Designing a helical minibinder against a SnoaL-like protein from Clonostachys

The difficulty with this site is its mixed chemistry. An arginine-rich helix lies beside loops carrying an aspartate, small polar residues and exposed hydrophobic side chains. A binder has to cover the greasy parts without burying charges or hydrogen-bonding groups that have no partner.

The target is a SnoaL-like domain-containing protein from Clonostachys: MLPIKTLAVCLVSLPFSSCAPTECCATKFNTPAHYDKVIHNYLNAWNGDLSLVNSTFAPALSLQGDILPNGAGGYSSVGELVHTASDFEQFIRRARSNFEVYTFTLNKWAGSNHNVVGRWTLNAVIADTFVLFPTTLKPGDKVSYNGTDFLTIDPCTGLITEVAIAQDLFSLAVNLGNDVIIQPRS

The starting binder has 64 residues: MDEEDEAQLARILAEFQELVARAGPDFDDEDIEALLAKFPDASPEVRERARQIMRRFVERFHAR

Co-folded model of the target and the binder:
Amino acid sequence: MLPIKTLAVCLVSLPFSSCAPTECCATKFNTPAHYDKVIHNYLNAWNGDLSLVNSTFAPALSLQGDILPNGAGGYSSVGELVHTASDFEQFIRRARSNFEVYTFTLNKWAGSNHNVVGRWTLNAVIADTFVLFPTTLKPGDKVSYNGTDFLTIDPCTGLITEVAIAQDLFSLAVNLGNDVIIQPRS
Amino acid sequence: MDEEDEAQLARILAEFQELVARAGPDFDDEDIEALLAKFPDASPEVRERARQIMRRFVERFHAR
């Protein structure tokens, strides 16, 4: 009787150790080594190694980010046009085209349960093509700010399926030489 | 450039920022000329200054 109940308890434990469909592939990519690889490859793509894009991002993904003024009197989300790895590559290319130097340094990261979060510092030098944001800076001037990117990973492929960007945009705006004034809409 | 020209350049580059936000692999000089066509009252100097900036951006965008 006891050996059968003990086996039945073990079998019940086994079903709870069997995963939901997304977790059935998952122990391979739920590791510190994989999280370390993903967050570094992610920032290296931002640092200009675009050969990493297709081996880092899932073919279909989402981008969550803040809204920005669009120059036409409204606001646009950075994420509304990013649905594929190719779209994310174009997003990186758009950002990098504003700068002579565009270098992310990883300050810390943590990973668990197919999520990876990295806190970074951007150190950049303004190019003569800079149009990203109002600025008093000149080509060759330095700008720096911080942010945190939260990455979700497909348990079966180990590829990024969601990027959530939380960047210190007020710091960026101030460091670009702006006063930040919050005006209620009429 | 005078104060009016600087304001027009800023308006053109604000429109370019929105154009860039939607840029894809086919982004090219035709998009620049379509944008400049929206500013017929801009002086030739303002239009050429804006064109040079925007063309260098397109070049950087496709680099590597």

All structures and binding changes here come from computation, not measurement. Each round is compared with the parent, meaning the best design so far. At the start, binder helix 1 touches target Leu81, Arg94, Val131 and Leu132, while helix 3 meets target Arg93, Ser97 and the loop around Asp128. Outside the captions, residues numbered up to 64 are the binder's and higher numbers are the target's.

Round 1. For binding to the target, P25L is predicted to be strongly detrimental. Pro25, in the loop after helix 1, rests against target Gln90. Leucine gives up that contact and only grazes Arg94, and a new hydrogen bond from Arg60 to the Ser97 backbone does not compensate. The longer, more flexible residue may fit this turn poorly.

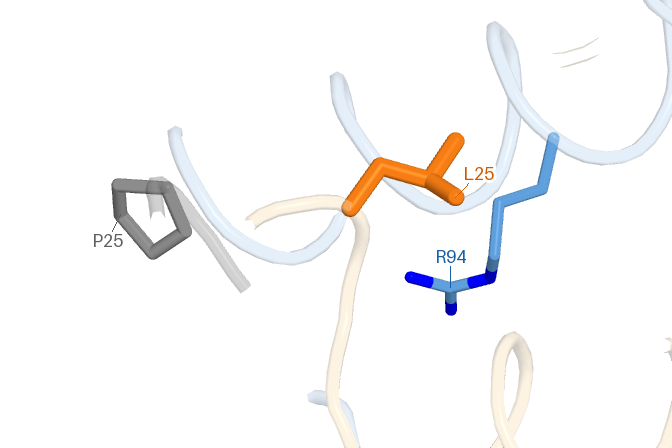
P25L near target Arg94, with the old binder overlaid on the new pose; old side chains are gray, new ones orange and target residues blue. These views use one predicted model apiece and draw its polar contacts as dashes; the text counts only contacts that most of the models share.

Round 2. Model output for V20K/H62Q: severely impaired binding. Val20 in helix 1 lies against target Arg94, while His62 in helix 3 hardly reaches Arg93. The variant has no reliable docked structure. Repulsion between lysine and Arg94 is a plausible cause, though the swaps are not separated.

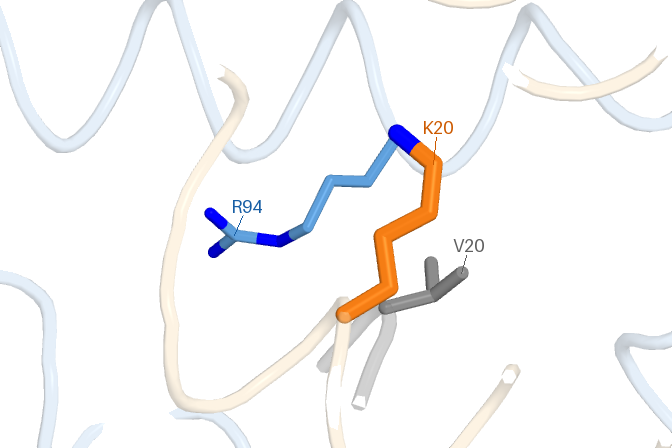
V20K near target Arg94, with the variant overlaid on the parent's pose.

Round 3. In our computational screen, F57L/F61W is predicted to weaken binding greatly. Both sit in helix 3. Leu57 keeps the phenylalanine's contacts with target Ser97, Thr129 and Val131. Trp61 gains a hydrogen bond to Gln90 but loses the backbone hydrogen bonds Phe61 makes to Arg93 and Ser97, and Pro25 comes off Gln90. The larger ring may displace the helix end, but Leu57 could also contribute.

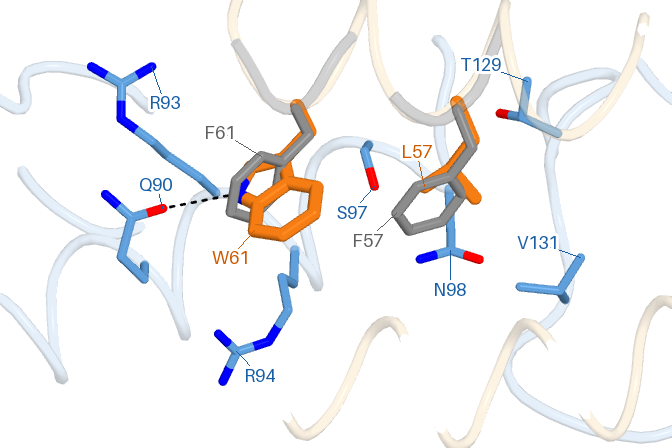
F57L/F61W with target Gln90, Arg93, Arg94, Ser97, Thr129 and Val131.

Round 4. With R11A/A23Q, affinity will probably fall sharply. Position 11 in helix 1 has no lasting target contact either way. Ala23, at the end of that helix, nestles against target Arg94 and hydrogen-bonds to it through the backbone. Glutamine loses both interactions, and Pro25 leaves Gln90, although Ala21 now reaches Arg94. This suggests that the close approach needs a small residue.

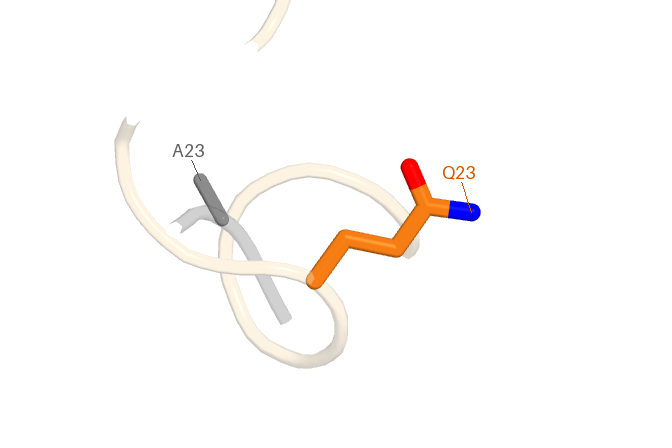
A23Q, with the old binder overlaid on the new pose and no target residue near enough to draw.

Round 5. In the modelled complex, E18I/V20T/R56W/A63Q is a strongly affinity-reducing change. In the parent, Glu18 brushes target Asn70, Val20 contacts Arg94, Arg56 forms a salt bridge with Asp128, and the Ala63 backbone bonds to Arg93. No dependable pose emerges for the variant. Tryptophan cannot replace the charge pair, but any of these swaps may share the blame.

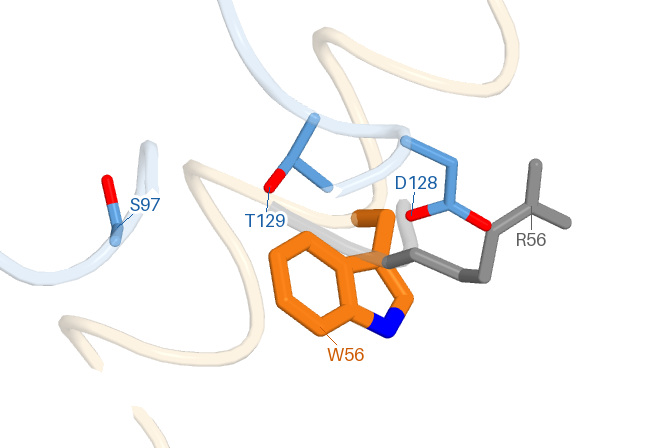
R56W with target Ser97, Asp128 and Thr129.

Round 6. The Q17F/R22Q/P25A/R56M variant is built from the parent and is predicted to be much the weaker binder. It removes the Gln17 side chain that hydrogen-bonds to the target Leu132 backbone, along with Arg22 against Leu81, Pro25 against Gln90 and the Arg56 charge. Its placement is too uncertain to show which loss matters most.

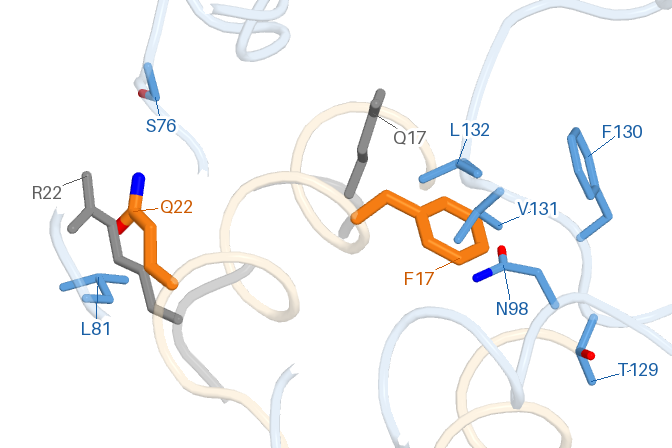
Q17F/R22Q overlaid on the parent's pose, near target Ser76, Leu81, Val131 and Leu132.

Round 7. For binding to the target, R56I is computed to be highly detrimental. Isoleucine touches target Thr129, but both the packing and the salt bridge with Asp128 disappear. This swap isolates position 56 and suggests that hydrophobic contact is a poor substitute for the charge pair. It could also explain much of rounds 5 and 6.

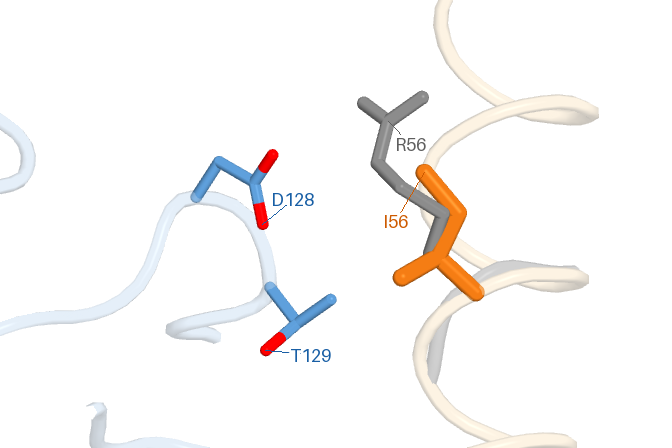
R56I with target Asp128 and Thr129.

Round 8. Model output for L13F/R64Q: improved binding. In helix 1, Phe13 settles onto target Val131, which leucine only skims. At the C-terminus, Arg64 has no stable contact, whereas Gln64 lies against Arg93 and hydrogen-bonds to its backbone and to Arg96 and Ser97. Ala14 also reaches Asn70, while Ala63 loses its bond to Arg93. Removing a positive charge beside target arginines makes chemical sense, but either swap could drive the gain. Both enter the parent.

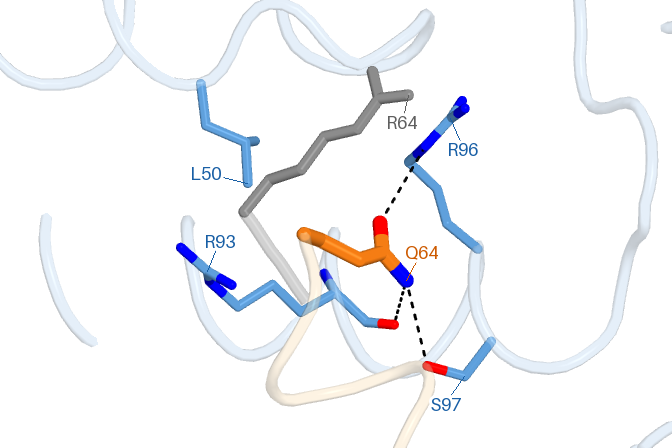
R64Q with target Leu50, Arg93, Arg96 and Ser97.

Round 9. In our screen, V20H is predicted to strengthen binding. Like valine, histidine lies against target Arg94, and Arg22 regains its contact with Leu81. A flat, polar and mostly uncharged ring may suit the guanidinium group better, although the contacts alone do not establish that. His20 is carried forward.

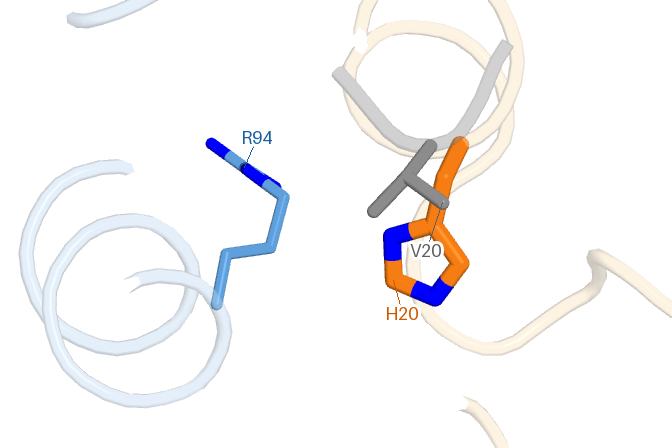
V20H with target Arg94.

Round 10. With E30A, affinity will probably stay put. This helix 2 position makes no persistent contact with the target as either glutamate or alanine, so there is little to gain or lose. The parent keeps Glu30.

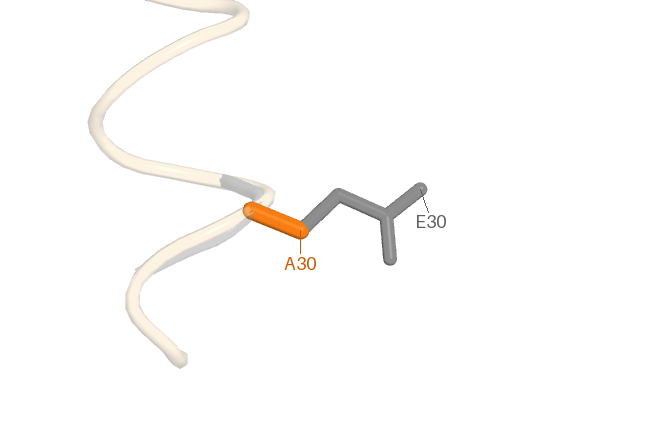
E30A, with no target residue near enough to draw.

Round 11. In the modelled complex, E3P/F13L/H20Q/F61Y is roughly affinity-neutral. Position 3 stays clear of the target, Leu13 contacts Val131, and Gln20 contacts Arg94. Tyr61 keeps the backbone bonds to Arg93 and Ser97 but leaves Gln90. Elsewhere, Arg60 trades backbone hydrogen bonds for a salt bridge with Asp128, Gln64 leans on Arg96, and Phe16 leaves Val131. Phe13 and His20 appear replaceable, though opposing effects could cancel. The parent is unchanged.

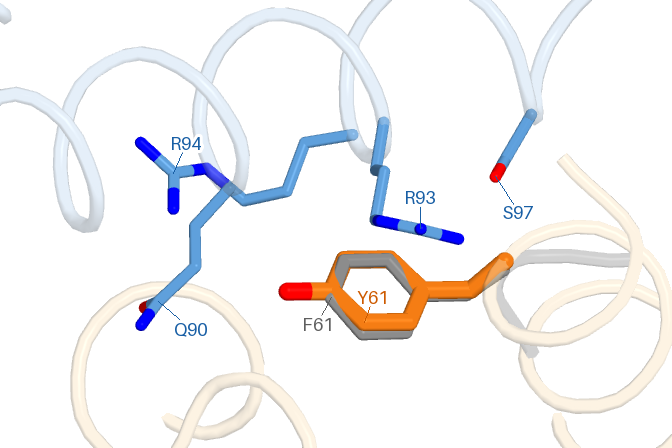
F61Y with target Gln90, Arg93, Arg94 and Ser97.

Round 12. Built from the same parent, R56Y/F57L is predicted to bind far more weakly. It replaces the salt-bridging partner of target Asp128 and the ring that spans Arg94, Ser97, Thr129 and Val131. The variant cannot be placed with confidence. Losing Arg56 may be enough, so Leu57 again cannot be judged alone.

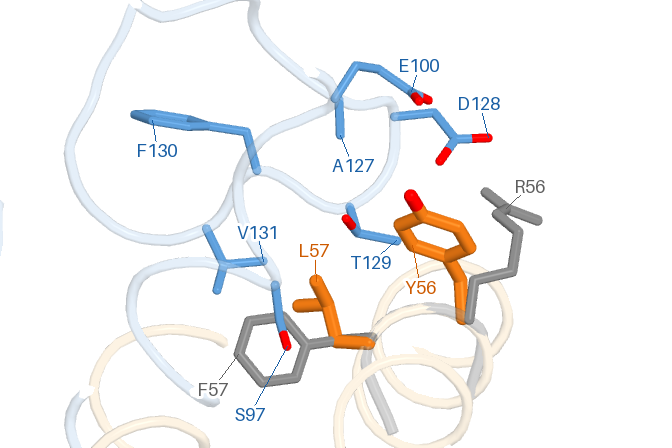
R56Y/F57L overlaid on the parent's pose, near target Ser97, Asp128, Thr129 and Val131.

Round 13. For binding to the target, Q17I/H20W/R60N/Q64N is predicted to be very detrimental. Ile17 touches target Val131 and Leu132 but cannot supply glutamine's hydrogen bond to the loop backbone. Trp20 stays on Arg94, while Ala21 loses it. Asn60 keeps a bond to Thr129 but drops the Glu100 salt bridge and the bonds to the Ser97 and Phe99 backbone. The shorter Asn64 bonds to Arg93 through its backbone and no longer reaches Arg96. With so many polar contacts lost together, no single cause stands out.

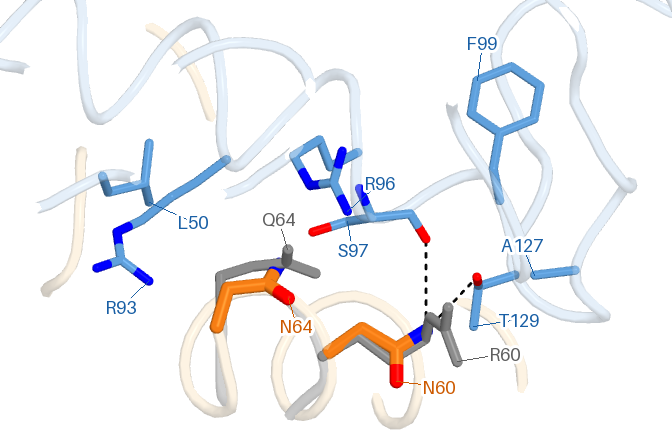
R60N/Q64N with target Arg93, Arg96, Ser97, Phe99 and Thr129.

Round 14. Model output for D2T/I53T/F57H/R60A: improved binding. Position 2 remains away from the target, and Thr53 in helix 3 keeps isoleucine's contact with Thr129. His57 leaves Arg94 but still covers Ser97 and Val131, and it adds a hydrogen bond to the Thr129 backbone. Ala60 retains only the packing on Ser97, so the polar network of Arg60 is apparently dispensable here. Glu18 and Arg22 gain hydrogen bonds to Ser76 and Ser77, respectively, and Gln64 rests on Arg96. The histidine's new bond is an attractive but untested explanation. All four swaps are carried forward.

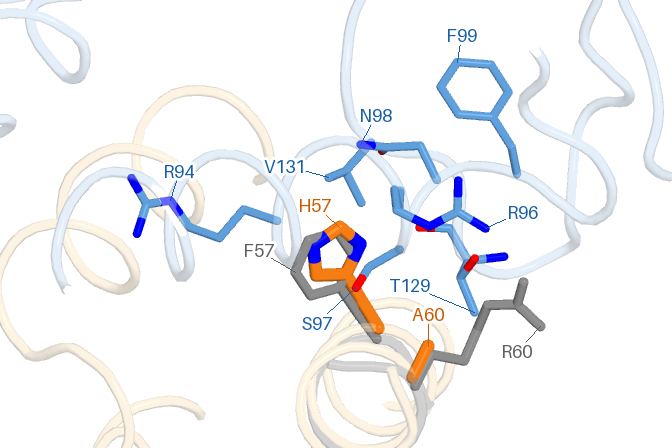
F57H/R60A with target Arg94, Ser97, Phe99, Thr129 and Val131.

Round 15. In our screen, R56Y/Q64E is predicted to weaken binding drastically, and no trustworthy pose results. Glutamate might seem a natural partner for target Arg93 and Arg96, which Gln64 contacts. Any benefit it offers fails to rescue a variant that again lacks the salt bridge to Asp128.

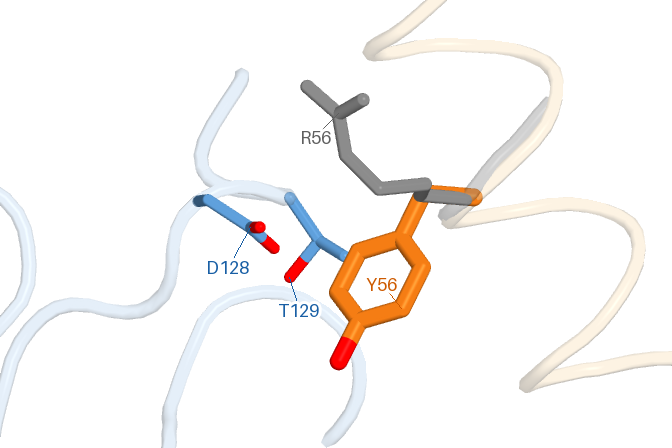
R56Y overlaid on the parent's pose, near target Asp128 and Thr129.

Round 16. With P25V/Q64M, affinity will probably be about the same. Val25 only brushes target Gln90. Met64 loses the hydrogen bond to Arg96 but lies along Arg93, Arg96 and Ser97, with a backbone bond to Arg93. Arg56 loses its packing on Asp128 but keeps the salt bridge. Methionine's packing may stand in for glutamine's bond, and compact valine may suit the turn better than leucine. Neither swap is kept.

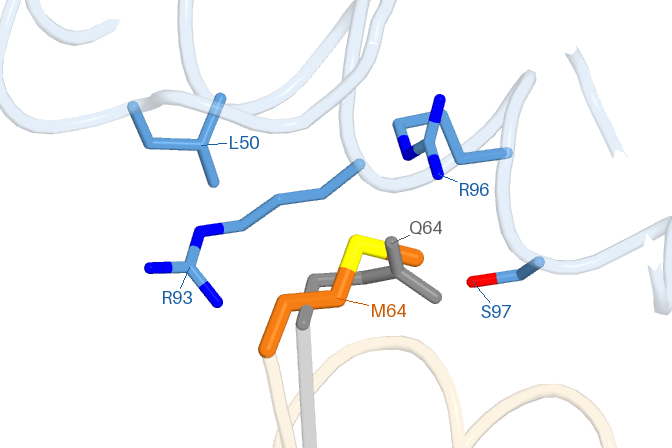
Q64M with target Leu50, Arg93, Arg96 and Ser97.

Round 17. In the modelled complex, R11Y is an affinity-neutral change. Arg11 in helix 1 now touches target Ala72, and tyrosine does the same. This contact seems indifferent to charge, and the parent keeps arginine.

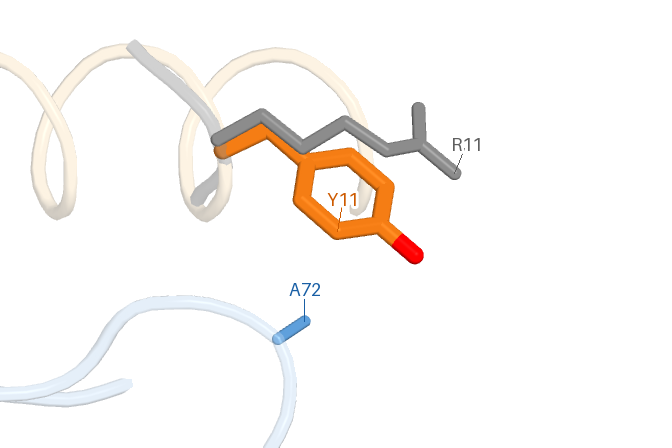
R11Y with target Ala72.

Round 18. Built from the parent, F61Y is predicted to be neither stronger nor weaker. Tyrosine preserves the packing on target Arg93 and Arg94 and the backbone bonds to Arg93 and Ser97. It gives up Gln90, and Gln64 no longer packs against Arg96. The added hydroxyl appears tolerated but unhelpful, so Phe61 stays.

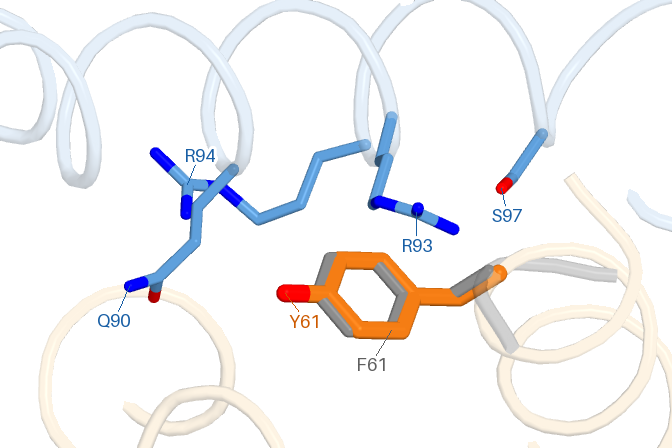
F61Y with target Gln90, Arg93, Arg94 and Ser97.

The best design overall comes from round 14 and carries D2T/L13F/V20H/I53T/F57H/R60A/R64Q. It is predicted to bind far better than the starting design, with a confidently modelled interface.

Its sequence is: MTEEDEAQLARIFAEFQELHARAGPDFDDEDIEALLAKFPDASPEVRERARQTMRRHVEAFHAQ

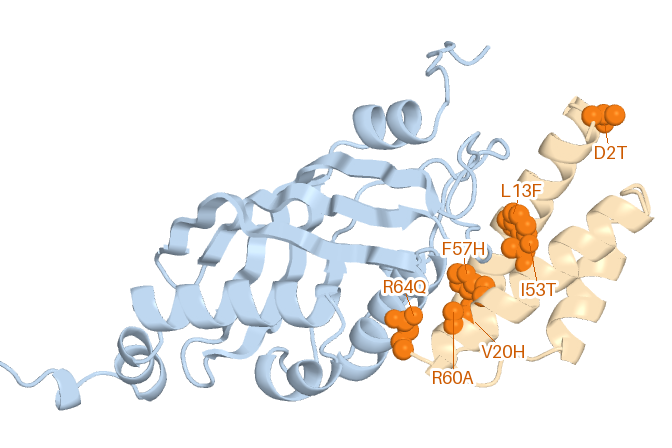
The final complex, with the target pale blue, the binder pale orange and side chains that differ from the start as orange spheres.

Above all, the predictions favor keeping binder Arg56 opposite target Asp128, since every variant that replaces it scores as much weaker in the models. Along the target's arginine-rich helix, they favor uncharged side chains: histidine at 20 against Arg94, phenylalanine or tyrosine at 61 across Arg93 and Arg94, and glutamine or perhaps methionine at 64 beside Arg96. At the target loop around Val131, the preferred design combines hydrophobic cover from Phe13 and Phe16 with hydrogen bonds from Gln17 and His57 to the exposed backbone. Glu18 and Arg22 add polar contacts with target Ser76 and Ser77, while position 60 can be as small as alanine.

The clearest things to avoid are a hydrophobic residue at 56 and leucine at 25, where proline is the safer choice. Lysine at 20, glutamine at 23, leucine at 57 and tryptophan at 61 are also suspect, though each appears only alongside other swaps.